# Nanobody side chains at a Lysinibacillus phage tail assembly protein

A lone histidine, set in a loop near a helical face and a cluster of acidic residues, marked the site on the target, a phage tail assembly protein from Lysinibacillus. The binder was a 124-residue nanobody, numbered sequentially rather than by an antibody scheme. All structures, and all gains or losses in binding, were computed rather than measured.

Target sequence: MGKKEIKQVEVINENRLEKVFNEEGLENVIPLKRPVIFDGETFNEIVLDFEDMTGTDIEKAEAQFNAENPQNSLVMVKEMSKPFLAIVAAKAAKVHVDLIRSLSAPDYAKITTRTSFFLLSGK

Starting nanobody: QVQLVESGGGLVQAGGSLRLSCAASERNFDLLSMGWFRQAPGKEREFVAAINDDGSKTDYADSVKGRFTISRDNNKNTISLQMNSLKPEDTAVYYCAANWGFKDLRNRHVYDHWGQGTQVTVSS

Predicted starting complex, target first:
């Protein structure tokens, strides 16, 4: 099919945002609505590199989560727990989790939601 | 909670040796990177030595290279710091610390868990 799916041709500018999104159309680079200063550096965006993560990274995130609060070991679906998602996001972004937890609420929500989708779908 | 307990501190003459130990109460000890920091009176807490989770990587402050050796025993959930050729400037409270795999092991701000410290005093 010319244009490989006519529906895509009609939305040209939206199809050219590819450097912010991965090949499945999911955001890898999350611009912050409120930039933060952490450890002397200004962050205007968070780059989530899920492709570089290993199973060991997830195991370390789980161990860290359980160590933060004794009752965290009772959480059955950690992929929906904001405190856990913050830890996984921090590992994907290669920053300390305190940076992620210091973000504005909308930025935090967007980043943890993106991370939850990765954990649940592999994408 | 991760609990870290240091031992082995004391008074020693310059040129002498001490071996510090740190016991961890954590079943996932083999996932932790570990470090030793020290703080002399009136000074900032400073990096001494670090070892990653499987012991394949170690790092040392320049002031202790060749004199201090960090090691770990994942079967006993301990790390150790062998301190040889001690100098009066090594006098400090030594702290054991742990993090969950952060790459910059020299930065004290990445460590999530800290011991209470053990005093090392080196007399001239």
């Amino acid at each position: 099919m010319g244009k490989k799916e006519i529906k895509q041709v009609e939305v040209i500018n939206e199809n050219r945002l590819e450097k912010v999104f991965n090949e499945e159309g999911l955001e890898n680079v999350i611009p912050l609505k409120r930039p933060v200063i952490f450890d002397g550096e200004t962050f205007n965006e968070i780059v989530l590199d899920f492709e570089d993560m290993t199973g060991t990274d997830i195991e370390k995130a789980e161990a860290q989560f359980n160590a933060e609060n004794p009752q965290n070991s009772l959480v059955m679906v950690k992929e929906m727990s904001k405190p856990f998602l913050a830890i996984v996001a921090a590992k994907a972004a290669k920053v300390h989790v305190d940076l992620i937890r210091s973000l504005s609420a909308p930025d935090y929500a967007k980043i943890t939601t993106r991370t939850s989708f990765f954990l649940l779908s592999g994408k | 909670q991760v609990q870290l307990v240091e031992s082995g501190g004391g008074l020693v003459q310059a040129g002498g040796s001490l071996r510090l130990s740190c016991a961890a109460s954590e079943r996932n000890f083999d996932l932790l990177s570990m470090g030793w920091f020290r703080q002399a009176p009136g000074k900032e807490r400073e990096f001494v030595a670090a070892i990653n989770d499987d012991g394949s990587k170690t790092d040392y402050a320049d002031s202790v290279k060749g004199r201090f050796t960090i090691s770990r025993d994942n079967n006993k959930n301990t790390i150790s710091l062998q301190m040889n050729s001690l100098k009066p400037e090594d006098t400090a409270v030594y702290y054991c610390a742990a993090n969950w795999g952060f790459k910059d092991l020299r930065n004290r701000h990445v460590y999530d868990h800290w011991g209470q410290g053990t005093q090392v005093t080196v007399s001239s």

Each variant was compared with the parent sequence, meaning the best design up to that point.

## The helical face and the histidine loop

N28T+W100Y+K103G made the modelled interaction far weaker. In the parent sequence, binder Trp100 lay against target Ala63, Gln64 and Ala67, and its backbone hydrogen-bonded to Lys91. Binder Asn28 also rested on Ala63, while Lys103 grazed target Lys94. Tyrosine may have covered the helix less well, but the variant had no reliable pose and the swaps could not be separated.

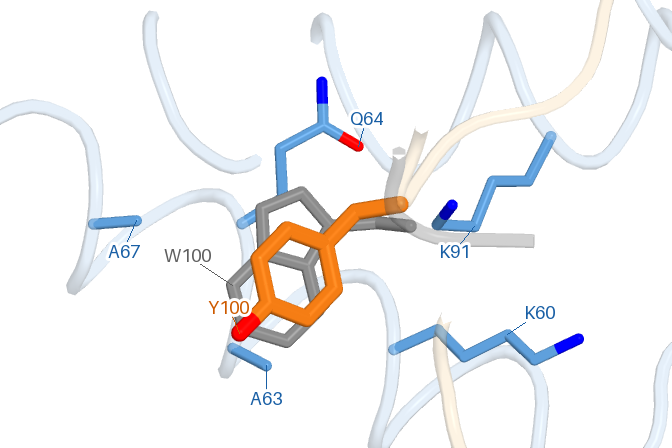
W100Y beside target Lys60, Ala63, Gln64, Ala67 and Lys91, with the old side chain gray, the new one orange and target residues blue. The close-ups each come from a single predicted structure, whose polar contacts are dashed; the text counts only contacts that most of the models share.

With L31Q alone, the modelled interaction weakened. Leu31 of CDR1 had leaned on target Lys60, and the variant could not be placed with confidence. A polar amide was perhaps a poor substitute for that packing in this arrangement.

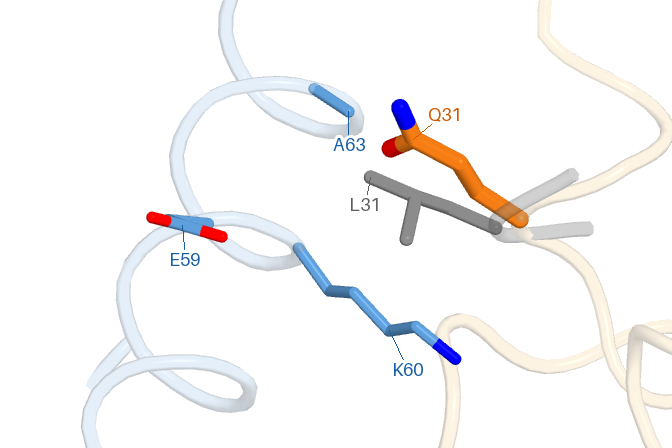
L31Q near target Glu59, Lys60 and Ala63.

N28Y+W100E+H113F weakened the modelled interaction greatly, leaving the pose uncertain. Binder His113 had no lasting contact, but the other swaps both altered residues touching target Ala63. Glutamate would be expected to suit an alanine-rich surface less well than tryptophan.

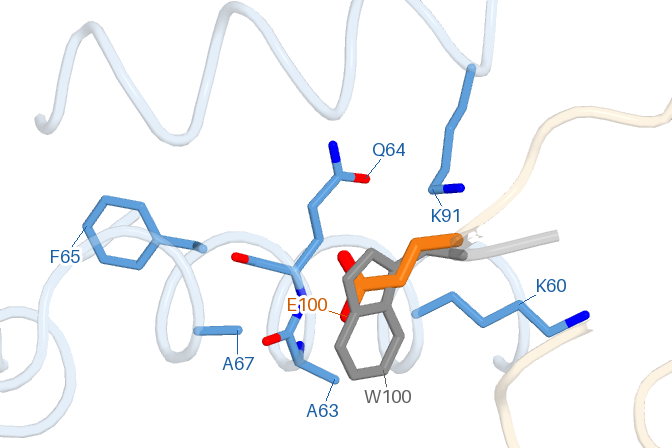
W100E, with the variant overlaid on the parent pose, near target Lys60, Ala63, Gln64, Phe65, Ala67 and Lys91.

D30S+W100Y+K103G also gave a much weaker modelled interaction and no dependable pose. Binder Asp30 had made no stable contact. Suspicion therefore fell on the two swaps shared with the first variant, without distinguishing between them.

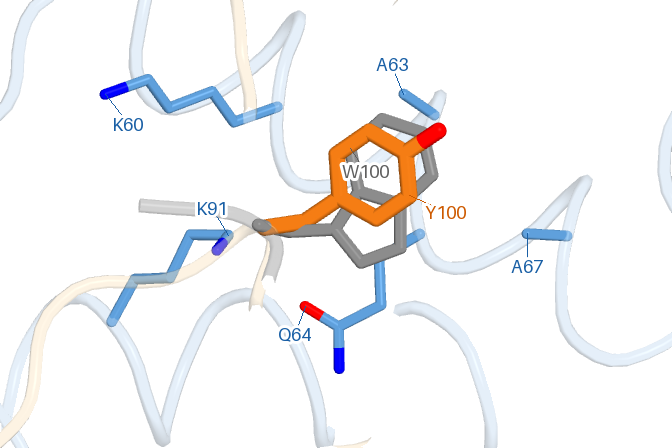
W100Y among target Lys60, Ala63, Gln64, Ala67 and Lys91.

For N28G+G101Y+N107D, the modelled interaction was far weaker and the placement unresolved. The variant removed the binder side chain resting on target Ala63. Binder Gly101 and Asn107 had only brushed target Lys60 and Asp39, respectively, so a bulky ring may have crowded the former site, or a new carboxylate repelled the latter.

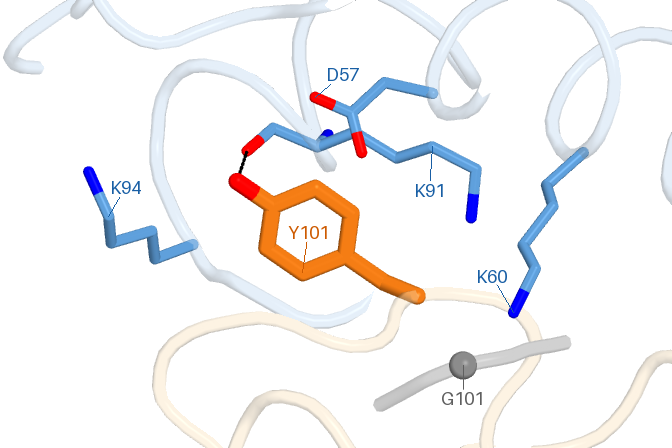
G101Y near target Asp57, Lys60, Lys91 and Lys94.

D112F weakened the modelled interaction. Binder Asp112 had hydrogen-bonded to target His96, which a phenylalanine side chain cannot do. That loss plausibly explained why no convincing pose emerged.

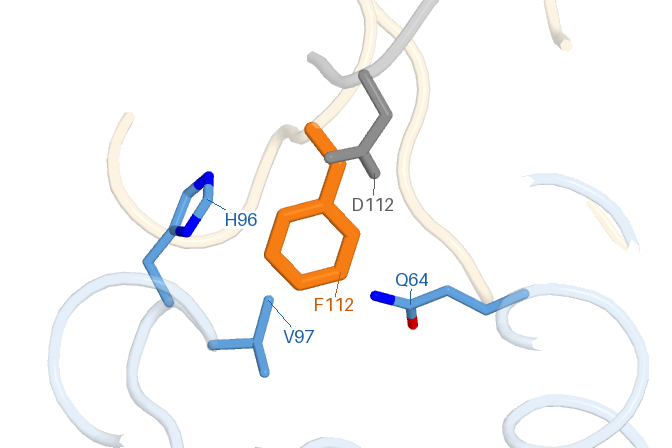
D112F beside target Gln64, His96 and Val97.

## CDR3 and the charged residues around Asp57

L31E+F102W+D112Q strengthened the modelled interaction and became the parent sequence. The pose shifted. Where binder Leu31 had simply packed, Glu31 formed a salt bridge and a backbone hydrogen bond with target Lys60. Binder Phe102 had rested on target Val95, whereas Trp102 lay against Thr56 and hydrogen-bonded to Asp57. Binder Gln112 touched target Gln64 and bonded to His96 through its own backbone.

Elsewhere, binder Asn28 left Ala63, while Lys103 gained salt bridges to target Asp52 and Asp57 and a hydrogen bond to the Asp52 backbone. Better charge pairing may have helped, but no single swap could be credited.

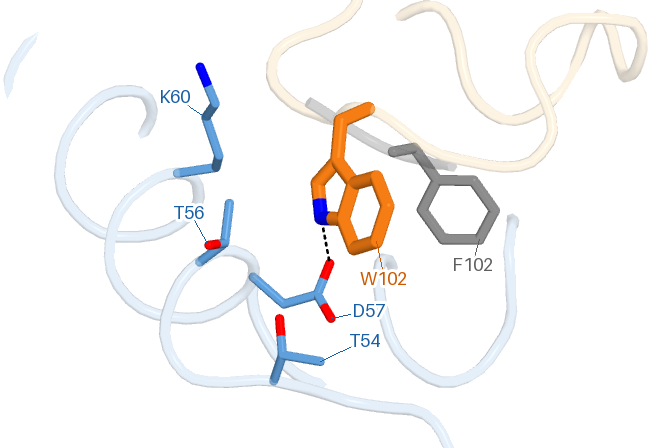
F102W, with the old binder overlaid on the new pose, near target Thr54, Thr56, Asp57 and Lys60.

Adding G101M made the modelled interaction stronger again, and the swap was kept. Glycine had scarcely reached target Lys91, whereas methionine packed against both Lys91 and Asp57, probably filling vacant space. Binder Arg108 gained a hydrogen bond to the backbone of target Asp39, and Gln112 gained bonds to Gln64 and the Val95 backbone. These gains apparently outweighed the loss of the Trp100 backbone bond to Lys91 and of the Trp102 contacts with Thr56 and Asp57.

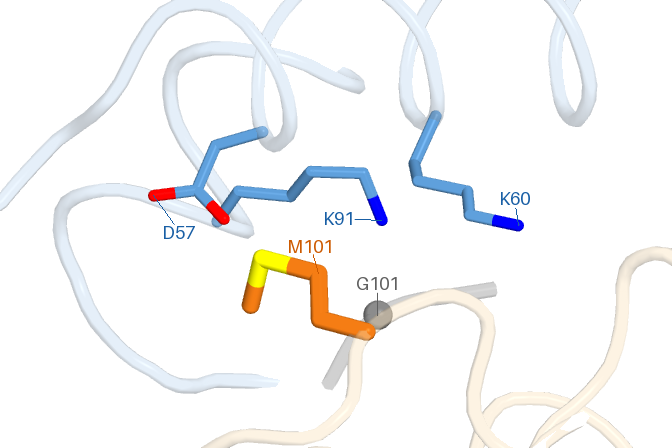
G101M among target Asp57, Lys60 and Lys91.

The modelled interaction became far weaker with N28E+D53N+K103N, and the pose was uncertain. Binder Asn28 no longer held a steady contact, but Asp53 had paired with target Lys60, and Lys103 with target Asp52 and Asp57. Neutral amides could not preserve those salt bridges, a likely cause of the decline.

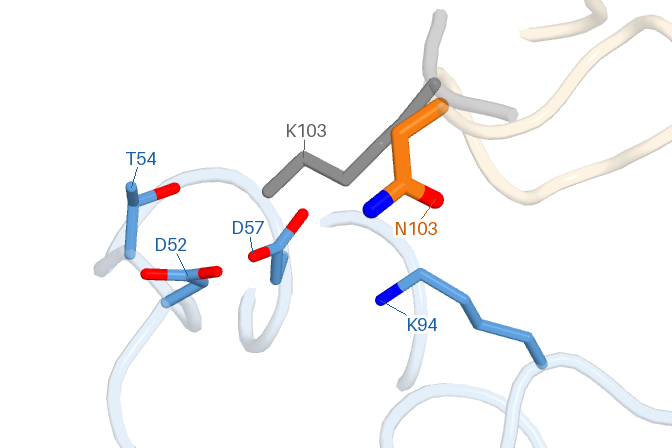
K103N near target Asp52, Thr54, Asp57 and Lys94.

## CDR3 from the strand edge to the helix

H109K alone sharply weakened the modelled interaction. Binder His109 had hydrogen-bonded to target Glu41, rested on Phe43 and made a backbone-to-backbone bond with His96. Although lysine might have paired with Glu41, no trustworthy pose was found, suggesting that the compact ring mattered more than positive charge.

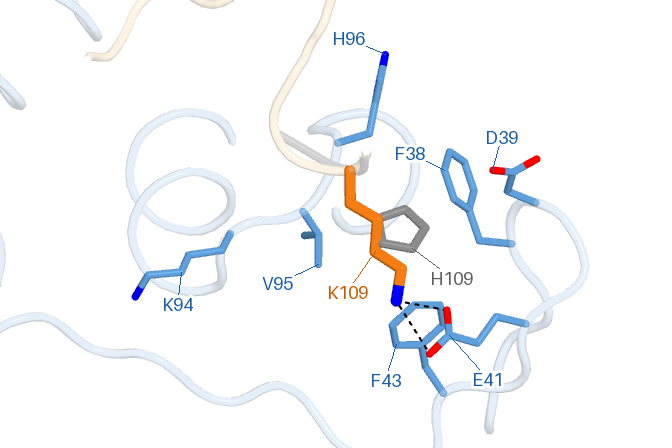
H109K beside target Phe38, Asp39, Glu41, Phe43, Lys94, Val95 and His96.

W100F+K103V+R108K left the modelled interaction much weaker, with no settled placement. It shrank the ring on the target helix, removed the charge facing target Asp52 and Asp57, and replaced the arginine bound to target Asp39. Any of these could have contributed.

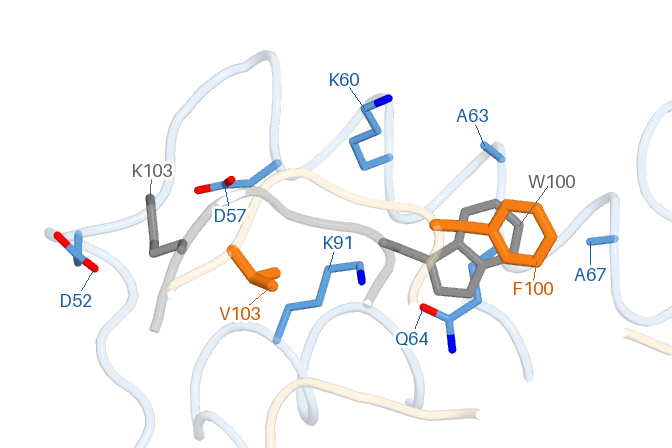
W100F+K103V, with the variant overlaid on the parent pose, near target Asp52, Asp57, Lys60, Ala63, Gln64, Ala67 and Lys91.

W100D+Y111N+Q112Y likewise made the modelled interaction far weaker and the pose unreliable. Binder Tyr111 had only skimmed target His96. Gln112, however, had packed against it and hydrogen-bonded to it, to Gln64 and to the backbone of Val95 and Val97. Disturbing this network while removing Trp100 from the helix probably cost the binder support in both places.

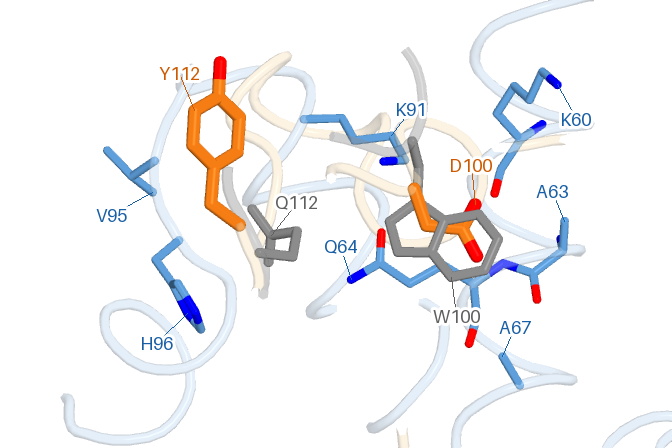
Q112Y+W100D, with the variant overlaid on the parent pose, near target Lys60, Ala63, Gln64, Ala67, Lys91, Val95 and His96.

R108A was enough to weaken the modelled interaction greatly. Binder Arg108 had engaged target Asp39 through a salt bridge and a hydrogen bond to its backbone. Alanine offered neither charge nor reach, which probably accounted for the lack of a credible pose.

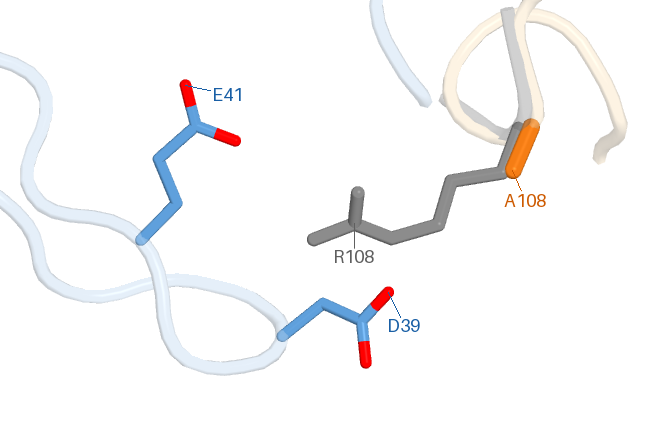
R108A, with the variant overlaid on the parent pose, beside target Asp39 and Glu41.

## Around target Lys60, Lys91 and Lys94

With E26G+E31Q+M101D, the modelled interaction grew stronger, and all three swaps entered the parent sequence. Binder position 26 had no steady contact before or after. Gln31 gave up the bonds Glu31 had made to target Lys60 and merely brushed Lys60 and Ala63. Binder Asp101 replaced methionine's packing on target Asp57 and Lys91 with a salt bridge to Lys91 and packing on Lys60, although it lay close to the like-charged Asp57. Binder Asp53 lost its salt bridge to Lys60, and Lys103 its bonds to target Asp52.

The Lys91 pairing may have helped, but given these losses the contacts did not fully explain the gain. Glutamine at position 31, unfavorable earlier, was accepted here in a different pose and sequence context.

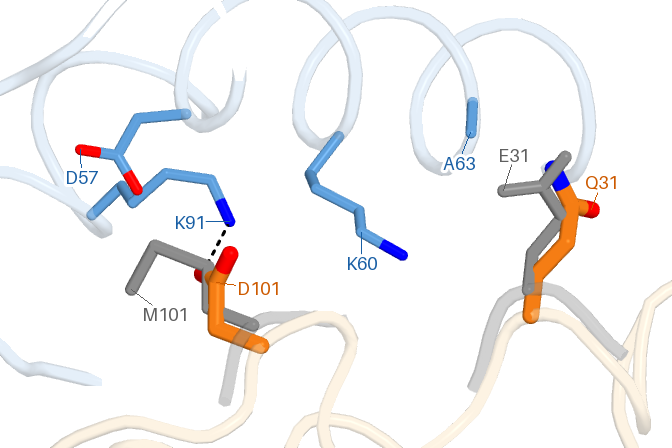
M101D+E31Q near target Asp57, Lys60, Ala63 and Lys91.

W100S made the modelled interaction far weaker. Serine touched target Lys60, bonded to it through the binder backbone and hydrogen-bonded to Lys91, but the packing on Ala63, Gln64 and Ala67 disappeared. Binder Gln112 also lost its bond to Gln64. This isolated swap suggested that new polar contacts could not replace the broad indole surface.

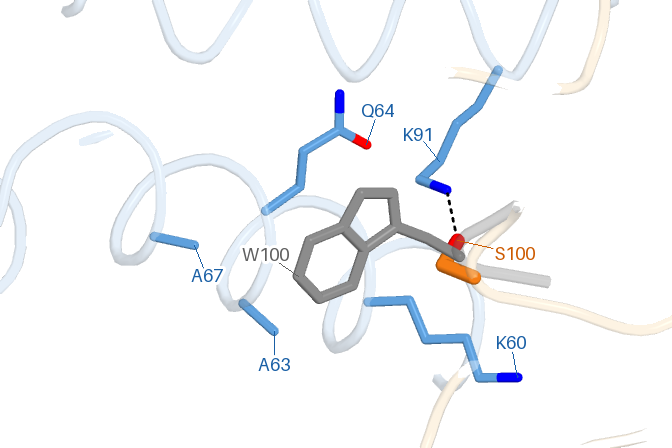
W100S beside target Lys60, Ala63, Gln64, Ala67 and Lys91.

V110A weakened the modelled interaction. Binder Val110 had packed against target Lys94, whereas alanine kept no steady contact, presumably being too short. Binder Gln31 gained a backbone bond to target Lys60 and His109 settled against Asp39, but Gln112 lost its bond to Gln64.

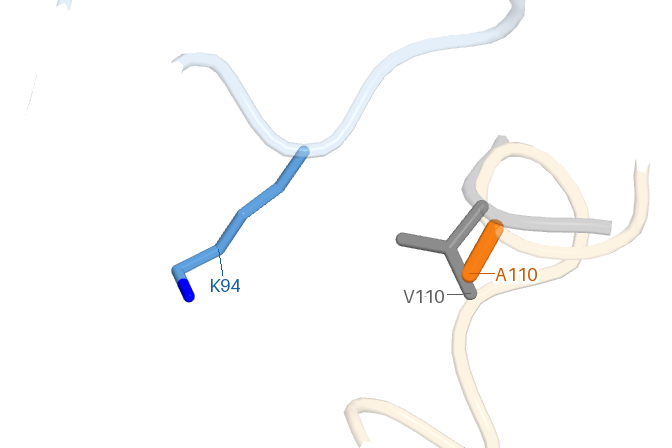
V110A beside target Lys94.

## The resulting interface

The best design differed from the start by E26G+L31Q+G101D+F102W+D112Q. Its modelled interaction was far stronger than that of the starting nanobody, and its interface was predicted with moderate confidence.

Final nanobody: QVQLVESGGGLVQAGGSLRLSCAASGRNFDQLSMGWFRQAPGKEREFVAAINDDGSKTDYADSVKGRFTISRDNNKNTISLQMNSLKPEDTAVYYCAANWDWKDLRNRHVYQHWGQGTQVTVSS

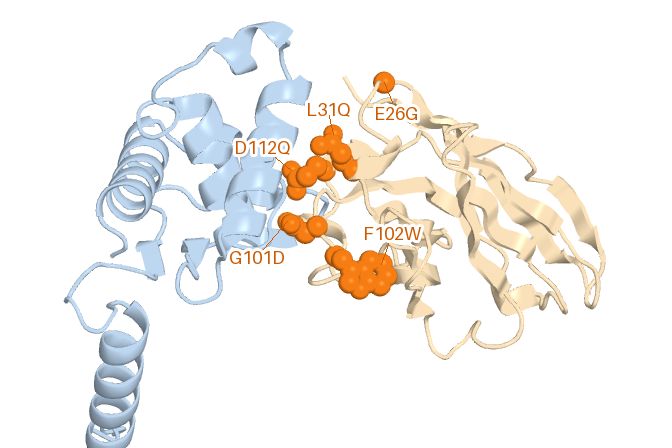
The final complex, with the target pale blue, the binder pale orange and side chains differing from the start shown as orange spheres.

The predictions favored an interface carried by CDR3. Single swaps supported a broad aromatic, Trp100, over target Ala63, Gln64 and Ala67; a long cation, Arg108, at Asp39 and Glu41; the His109 ring against Glu41, Phe43 and Val95; and a branched hydrophobic side chain, Val110, on Lys94.

Less directly, they favored polar Gln112 bonding to target Gln64 and the Val95–Val97 backbone, and Lys103 opposite target Asp57. At binder position 101, methionine was preferred to glycine, and aspartate, paired with target Lys91, succeeded as part of a combined change. Binder Asp104 formed a salt bridge with target Lys94 and Asn107 bonded to its backbone, though neither was tested alone.

The predictions argued against shrinking binder Trp100, Arg108 or Val110, replacing His109 with lysine, or placing an aromatic ring at position 112. Every variant that removed the charge of Lys103 also fared poorly, although each carried other swaps.